# Designing a minibinder for a bacterial adenylate kinase family enzyme

The target is a bacterial adenylate kinase family enzyme: MRKIIVFGNSGSGKSTLAKELRDEGLAHLDLDILAWLPSDPPKRQPIEQAHEQIQTFISKSNEWVVEGCYADLLELVKPFANEAIFMNLSTQLCQENARNRPWEPHKYESKEAQDDNLPMLLDWIAGYMERDDSLSYSAHSNLFQDFLGKKTEITSNKERHNKPLKSDAEKRAF

The starting binder is: MRKYTEKQKEYARKNARKFFKRLKEALKNGKIFTEEEKEFYRFVFEEAKKDLKAQGYSPPEIFYQLQPFFIELRKIEKQ

Here is the predicted structure of the unmutated complex.
């Protein structure tokens, strides 16, 4: 049974990998939907409420992928996970990926709004290695190093795209 | 770059959300902004960032709270 956490910088390919795992049959949780209250201005959802929603998700499925950049939330999932995938692309690669993203309607009301935010997102991505918050490299590195199960570190777009999506039996049939 | 007094900085910090809402409404109504007005909204944005930091908000909280304001700033920069 696979119980996977996937984490890394914005633009590292977390969501892409999580969706590929979902297509293999794993239930998928995007931590973005738990991290924030629907308030103006946006505020972090209290950790206790996010914890309850995480436990509900985990109880409904035997195989799952939880993905996000929030190490504080990932720490709540970690005791239940048997595999960790750190999307540890360079900040330059993450920025390049962010420039090439298709429109994300769950985050932006329009493609124009997404494009208008790009300079701020690129600066955010560039700071990953230097910050010390729960979305930073140091937080993700600590989470990864402390993880006791199977670990995979992905450092390039090629490495990410090479993860198998089909069983060996299905591959042999072609 | 225009220099602003400490009183002007304090006023910008206290009223940053009011200025953001004013910017958004003016853009909705088709206003074309002068370069002085654009410089003012850049200043308010930067002071809002400093104020959130001084209040103890983490970098992710600051990033997500200011994202809507930054998007409106980009619209006036493109005029």
């Amino acid at each position: 049974m696979r119980k996977i956490i996937v984490f890394g910088n914005s633009g590292s390919g977390k969501s892409t990998l999580a969706k590929e795992l979902r297509d293999e049959g794993l239930a998928h949780l995007d931590l973005d939907i738990l991290a924030w209250l629907p308030s103006d201005p946006p505020k972090r959802q209290p950790i206790e409420q996010a914890h309850e929603q995480i436990q509900t998700f985990i109880s409904k499925s035997n195989e799952w992928v939880v993905e996000g950049c929030y190490a504080d939330l990932l720490e709540l999932v970690k005791p239940f996970a048997n595999e960790a995938i750190f999307m540890n692309l360079s900040t330059q690669l993450c920025q390049e990926n962010a420039r090439n993203r298709p429109w994300e309607p769950h985050k932006y009301e329009s493609k124009e709004a997404q494009d208008d935010n790009l300079p701020m997102l690129l600066d955010w991505i560039a700071g990953y290695m230097e910050r010390d918050d729960s979305l930073s490299y140091s937080a993700h590195s600590n989470l990864f190093q402390d993880f006791l199960g199977k670990k995979t570190e992905i450092t390039s777009n090629k490495e990410r795209h090479n993860k198998p999506l089909k069983s060996d039996a299905e591959k042999r049939a072609f | 770059m225009r220099k602003y007094t400490e009183k002007q900085k304090e006023y910008a910090r206290k009223n940053a959300r009011k200025f953001f809402k004013r910017l958004k409404e003016a853009l909705k109504n088709g206003k074309i902004f002068t370069e002085e007005e654009k410089e003012f909204y850049r200043f308010v944005f930067e002071e809002a960032k400093k104020d959130l930091k001084a209040q103890g908000y983490s970098p992710p909280e600051i990033f997500y709270q200011l994202q809507p304001f930054f998007i409106e700033l980009r619209k006036i920069e493109k005029q």

All structures and binding changes described here are computed predictions, not measurements.

## Trial 1

Problem: Binder Pro59 rests on target Trp124, and binder Phe63 on target Met120, Leu121 and Trp124. How do P59V and F63L, both in helix 3, fare together?

Solution: They are predicted to destabilize the complex greatly, so the starting binder remains the working design. No reliable binding arrangement emerges, and neither edit can be blamed alone.

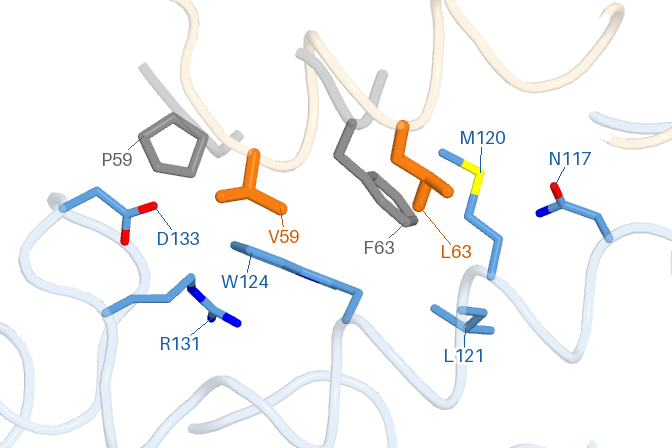
P59V and F63L near target Met120, Leu121 and Trp124, with old side chains gray, new ones orange and target residues blue. These views use one predicted model apiece and draw its polar contacts as dashes; the description keeps to bonds found in a majority of the models.

## Trial 2

Problem: What does F63Q do to the binder's contact with target Met120, Leu121 and Trp124?

Solution: Predicted binding is far weaker, and the edit is dropped. The binder's placement becomes uncertain, probably because polar glutamine covers these hydrophobic residues poorly compared with a ring.

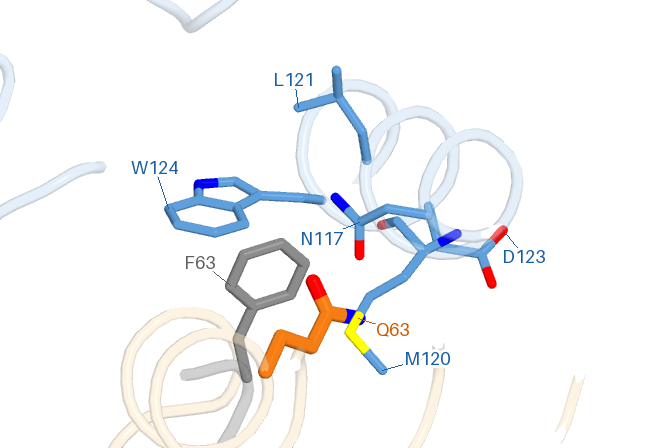
F63Q beside target Met120, Leu121 and Trp124.

## Trial 3

Problem: F63Y adds a hydroxyl to the ring lying against target Met120, Leu121 and Trp124. What follows?

Solution: The edit is predicted to improve binding and enters the working design. Tyr63 keeps those contacts and hydrogen-bonds to target Asn117, while binder Gln67 loses its own bond to that residue. The advantage may come from one side chain supplying both packing and a polar anchor.

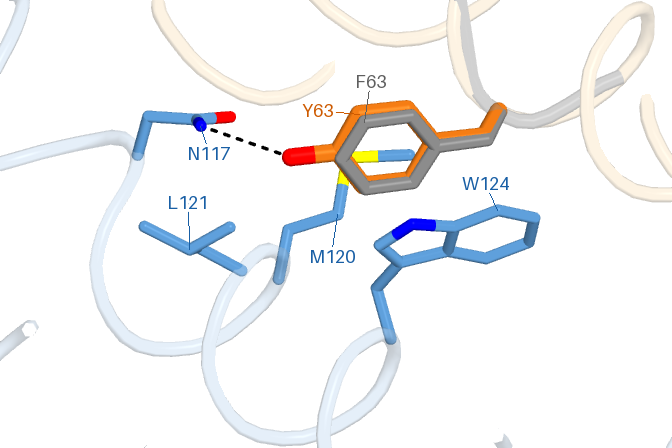
F63Y with target Asn117, Met120, Leu121 and Trp124.

## Trial 4

Problem: Farther along helix 3, binder Ile71 sits against target Ala113 and Asn117. What is the effect of I71T?

Solution: It is expected to hurt badly, so Ile71 stays. The variant has no dependable placement. Threonine is branched like isoleucine but smaller and polar, and may offer too little nonpolar surface.

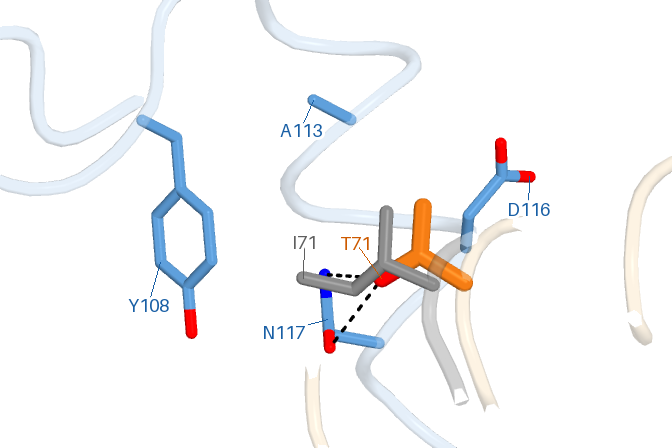
I71T near target Ala113, Asp116 and Asn117.

## Trial 5

Problem: Binder Pro60, early in helix 3, touches target Trp124, Asp133 and Leu135. What happens when P60E puts an acid there?

Solution: Predicted binding is much stronger, and the working design takes the edit. Glu60 meets target Trp36, Arg44, Trp124 and Leu135, forming a salt bridge with Arg44 that plausibly outweighs repulsion from nearby target Asp133. Binder Glu61 gains contacts with target Lys43 and Arg44, including a hydrogen bond to the latter's backbone, while binder Arg17 lets go of target Asp40 and Pro41.

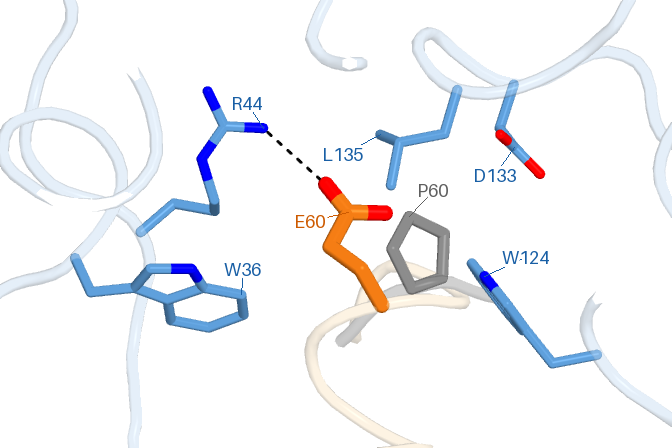
P60E among target Trp36, Arg44, Trp124, Asp133 and Leu135.

## Trial 6

Problem: Binder Arg17, in helix 1, now lacks a consistent partner, while binder Glu60 pairs with target Arg44. How do R17F and E60A fare?

Solution: The pair is predicted to impair binding and is not kept. Phe17 finds no lasting contact, and Ala60 touches target Trp36, Trp124 and Leu135 but not Arg44. The missing salt bridge is a likely cause, though this trial does not isolate it.

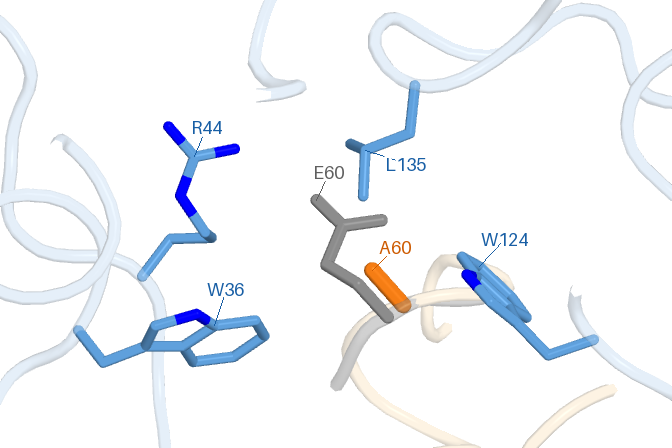
E60A with target Trp36, Arg44, Trp124 and Leu135.

## Trial 7

Problem: E60K reverses the binder charge facing target Arg44, close to target Asp133. Which way does binding move?

Solution: Predicted binding is weaker, so Glu60 remains. Lys60 still lies against target Trp36, Trp124 and Leu135, but the salt bridge disappears, as does binder Gln65's hydrogen bond to target Pro42. Complementing Arg44 appears to matter more than complementing Asp133.

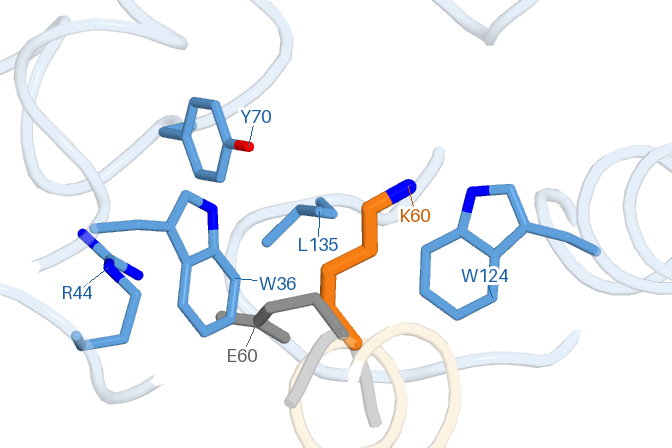
E60K near target Trp36, Arg44, Trp124 and Leu135.

## Trial 8

Problem: Binder Gln65, in helix 3, leans on target Pro41 and hydrogen-bonds to the backbone of Pro42. What does Q65L do?

Solution: It is predicted to be strongly deleterious and is set aside. Leu65 retains the Pro41 contact, but its side chain cannot hydrogen-bond. Binder Glu61 also loses its bond to the backbone of target Arg44, suggesting that glutamine helps align the helix with this target loop.

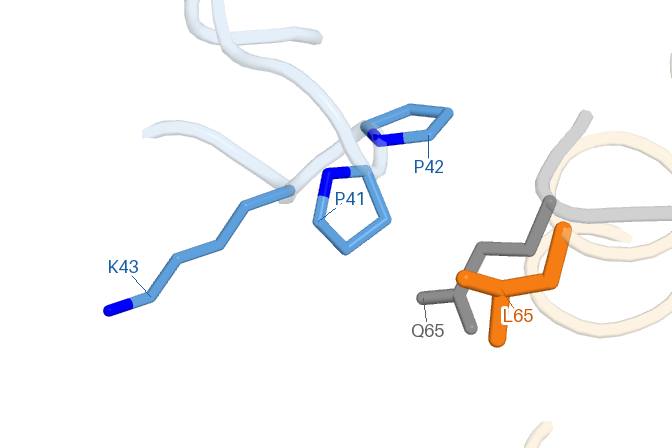
Q65L beside target Pro41, Pro42 and Lys43.

## Trial 9

Problem: Binder Pro59 now touches target Trp124 and Asp133. What comes of introducing an aromatic ring with P59Y?

Solution: The edit is predicted to be roughly neutral, and the working design keeps proline. Tyr59 holds on to target Trp124 and exchanges Asp133 for Arg131, apparently an even trade.

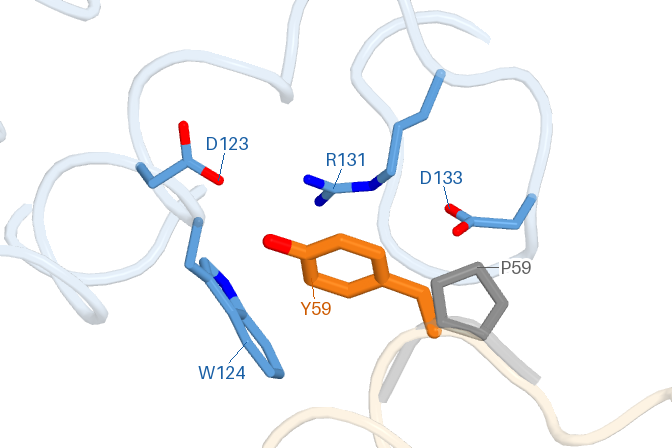
P59Y with target Trp124, Arg131 and Asp133.

## Trial 10

Problem: Binder Glu61 contacts target Trp36, Lys43 and Arg44, hydrogen-bonding to the Arg44 backbone. How does the shorter acid of E61D compare?

Solution: Predicted binding is far weaker, so Glu61 is retained. No trustworthy arrangement is found. Since the charge is unchanged, the cause may be aspartate's shorter reach or its lower tendency to form helices.

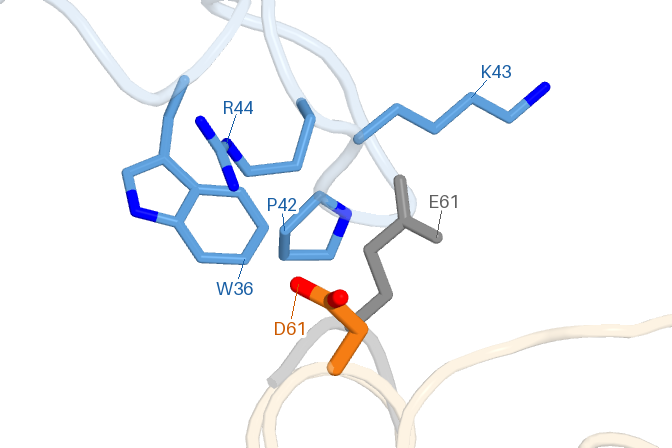
E61D overlaid on the earlier design's pose, near target Trp36, Lys43 and Arg44.

## Trial 11

Problem: Binder Glu60 pairs with target Arg44, and binder Tyr63 meets target Asn117, Met120, Leu121 and Trp124. What if E60M and Y63I make both nonpolar?

Solution: Together they are expected to hurt severely, and neither is kept. The binder cannot be placed with confidence. Losing the charge, the hydroxyl-bearing ring or both could be responsible.

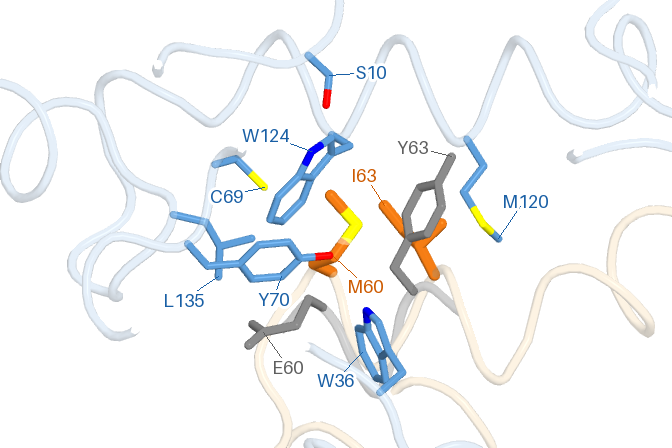
E60M and Y63I near target Trp36, Met120, Trp124 and Leu135.

## Trial 12

Problem: Binder Tyr63 and Ile71 both touch target Asn117, with Ile71 also reaching target Ala113 and Asp116. How do Y63Q and I71S fare?

Solution: They are predicted to destabilize the complex sharply and are discarded. The new contacts are uncertain. Both edits remove hydrophobic surface, a plausible cause given trials 2 and 4, but their shares cannot be separated.

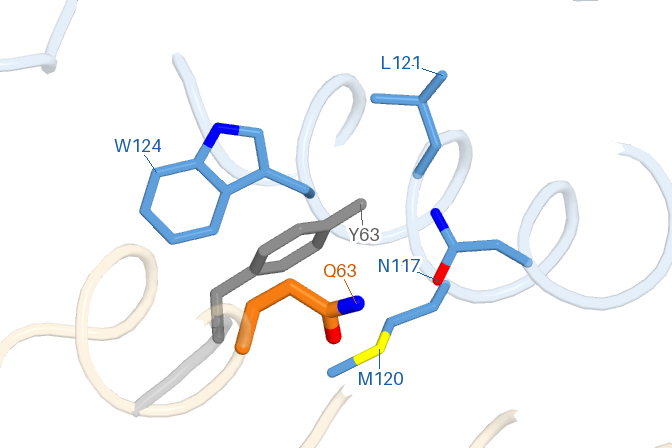
Y63Q overlaid on the earlier design's pose, with target Asn117, Met120, Leu121 and Trp124.

## Trial 13

Problem: Binder Phe45, in helix 2, only grazes target Met120. What does F45A change?

Solution: The edit is predicted to impair binding greatly, so Phe45 stays. Ala45 has no persistent target contact, and the binder sits differently. Direct contacts do not explain so large an effect; perhaps the ring supports the binder's own fold.

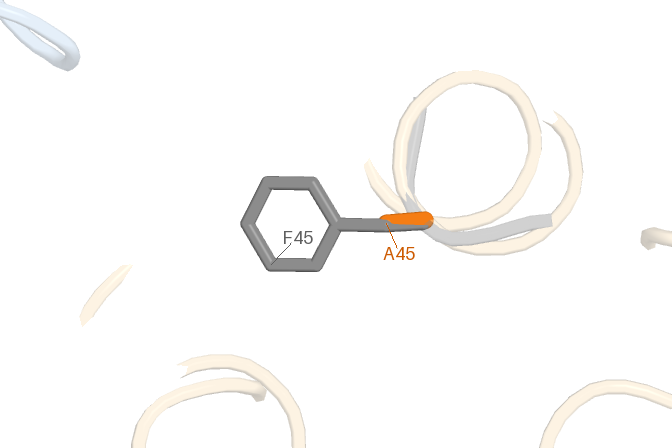
F45A with the earlier binder overlaid on the variant's pose and no target residue near enough to draw.

## Trial 14

Problem: Binder Tyr63 bonds to target Asn117 and covers Met120, Leu121 and Trp124. What results from Y63K?

Solution: Predicted binding is much weaker, and tyrosine is kept. No clear binding mode emerges. Lysine can donate hydrogen bonds, but its flexible, charged chain probably cannot replace a flat ring on this hydrophobic patch.

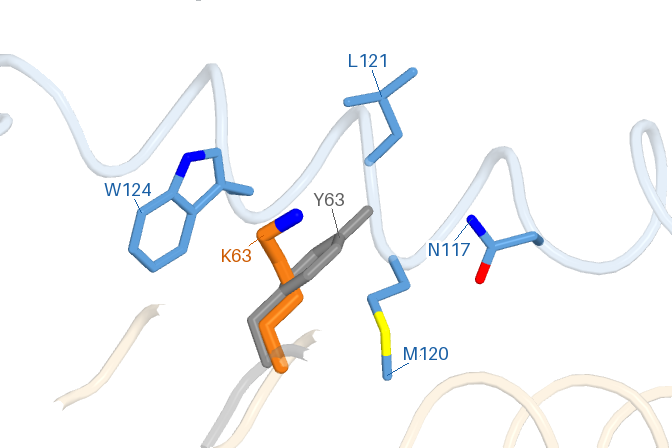
Y63K beside target Asn117, Met120, Leu121 and Trp124.

## Trial 15

Problem: In helix 3, binder Tyr64 rests on target Trp36 and Pro42, and binder Lys78 forms a salt bridge with target Asp116. What do Y64F and K78N do?

Solution: They are predicted to stabilize the complex, and both join the working design. Phe64 keeps the old contacts and adds target Arg172, Ala173 and Phe174, the last also meeting binder Glu60 and Tyr63. Asn78 gives up the salt bridge and only brushes Asp116. Removing the hydroxyl may let the target's C-terminal tail settle against the ring, although neither edit is tested alone.

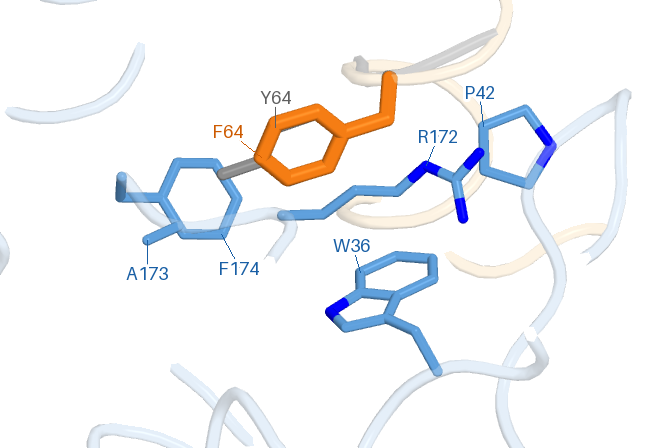
Y64F with target Trp36, Pro42, Arg172, Ala173 and Phe174.

## Trial 16

Problem: Binder Ile71 lies against target Ala113, Asp116 and Asn117. How does the larger side chain of I71Y fare?

Solution: It is predicted to be highly deleterious and is rejected. The binder's position is unresolved, possibly because tyrosine is too bulky to fit against this target helix.

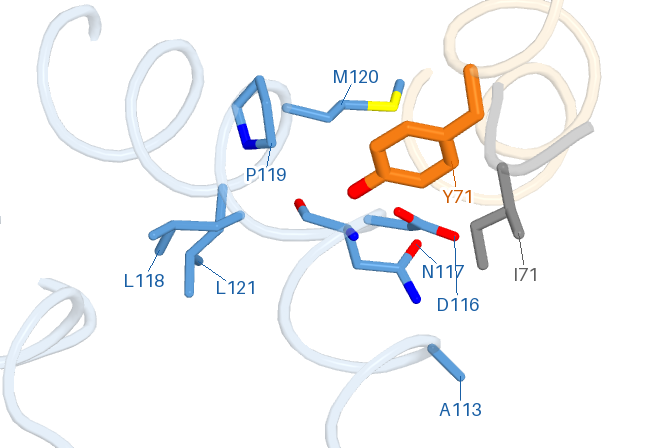
I71Y near target Ala113, Asp116 and Asn117.

## Trial 17

Problem: Binder Tyr63 now touches target Phe174 as well as Asn117, Met120, Leu121 and Trp124. What is the effect of Y63V?

Solution: The edit is expected to hurt greatly, so Tyr63 remains. No convincing complex is modelled. Valine is hydrophobic, but it cannot supply the hydrogen bond and is probably too short to span the patch.

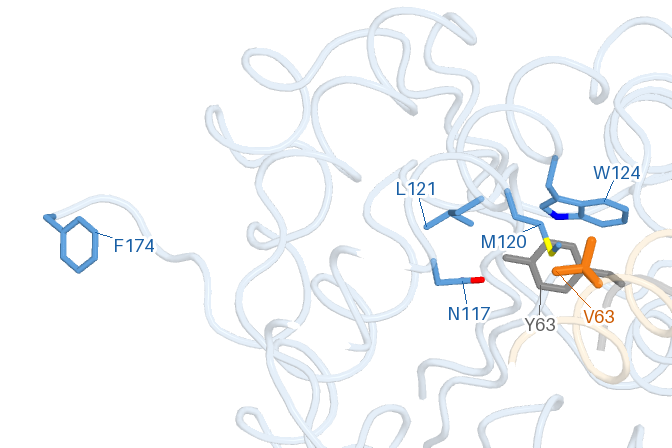
Y63V among target Asn117, Met120, Leu121, Trp124 and Phe174.

## Trial 18

Problem: Binder Arg17 skims target Pro41, while binder Phe64 meets target Trp36, Pro42 and the C-terminal tail. What follows from R17K and F64H?

Solution: Predicted binding is far weaker, and neither edit is adopted. Contacts cannot be assigned reliably. The more polar histidine may suit this largely nonpolar site poorly, but a contribution from R17K cannot be excluded.

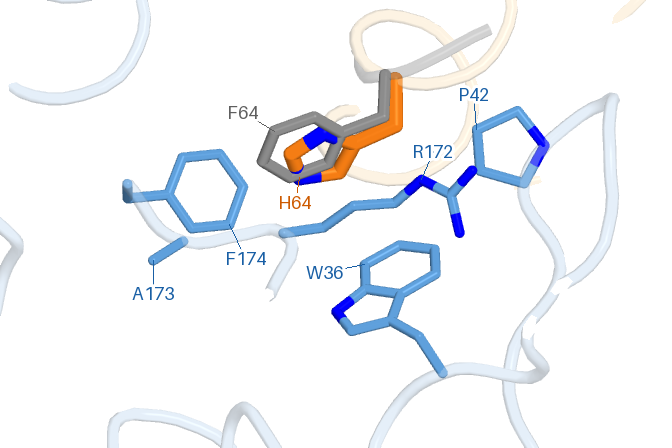
F64H overlaid on the earlier design's pose, near target Trp36, Pro42 and Phe174.

## The final design

The best design comes from trial 15 and carries P60E, F63Y, Y64F and K78N. Its predicted binding is far stronger than the starting binder's, and its interface is modelled with confidence.

Its sequence is: MRKYTEKQKEYARKNARKFFKRLKEALKNGKIFTEEEKEFYRFVFEEAKKDLKAQGYSPEEIYFQLQPFFIELRKIENQ

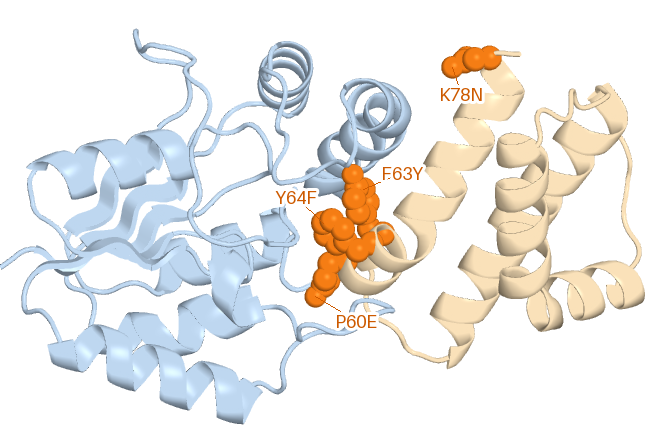
The whole final complex, with the target pale blue, the binder pale orange and side chains that differ from the start as orange spheres.

## What this target wants from a binder

The predictions favor an interface carried by binder helix 3. Facing the target's loops, they favor glutamate at 60 to pair with target Arg44, and glutamate at 61 and glutamine at 65 to hydrogen-bond to the target backbone. Aromatic rings suit the middle: tyrosine at 63 for target Asn117, Met120, Leu121 and Trp124, and phenylalanine at 64, introduced only alongside K78N, for target Trp36 and the tail. Position 71 favors isoleucine, a medium-sized hydrophobic residue. Binder Gln67, Phe70 and Arg74 also contact the target but are untested, while position 59 tolerates tyrosine.

The predictions argue against removing the ring at 63, reversing the charge at 60, shortening the acid at 61, losing the amide at 65, or placing a small polar or bulky aromatic residue at 71. They also favor keeping binder Phe45, even though it hardly reaches the target.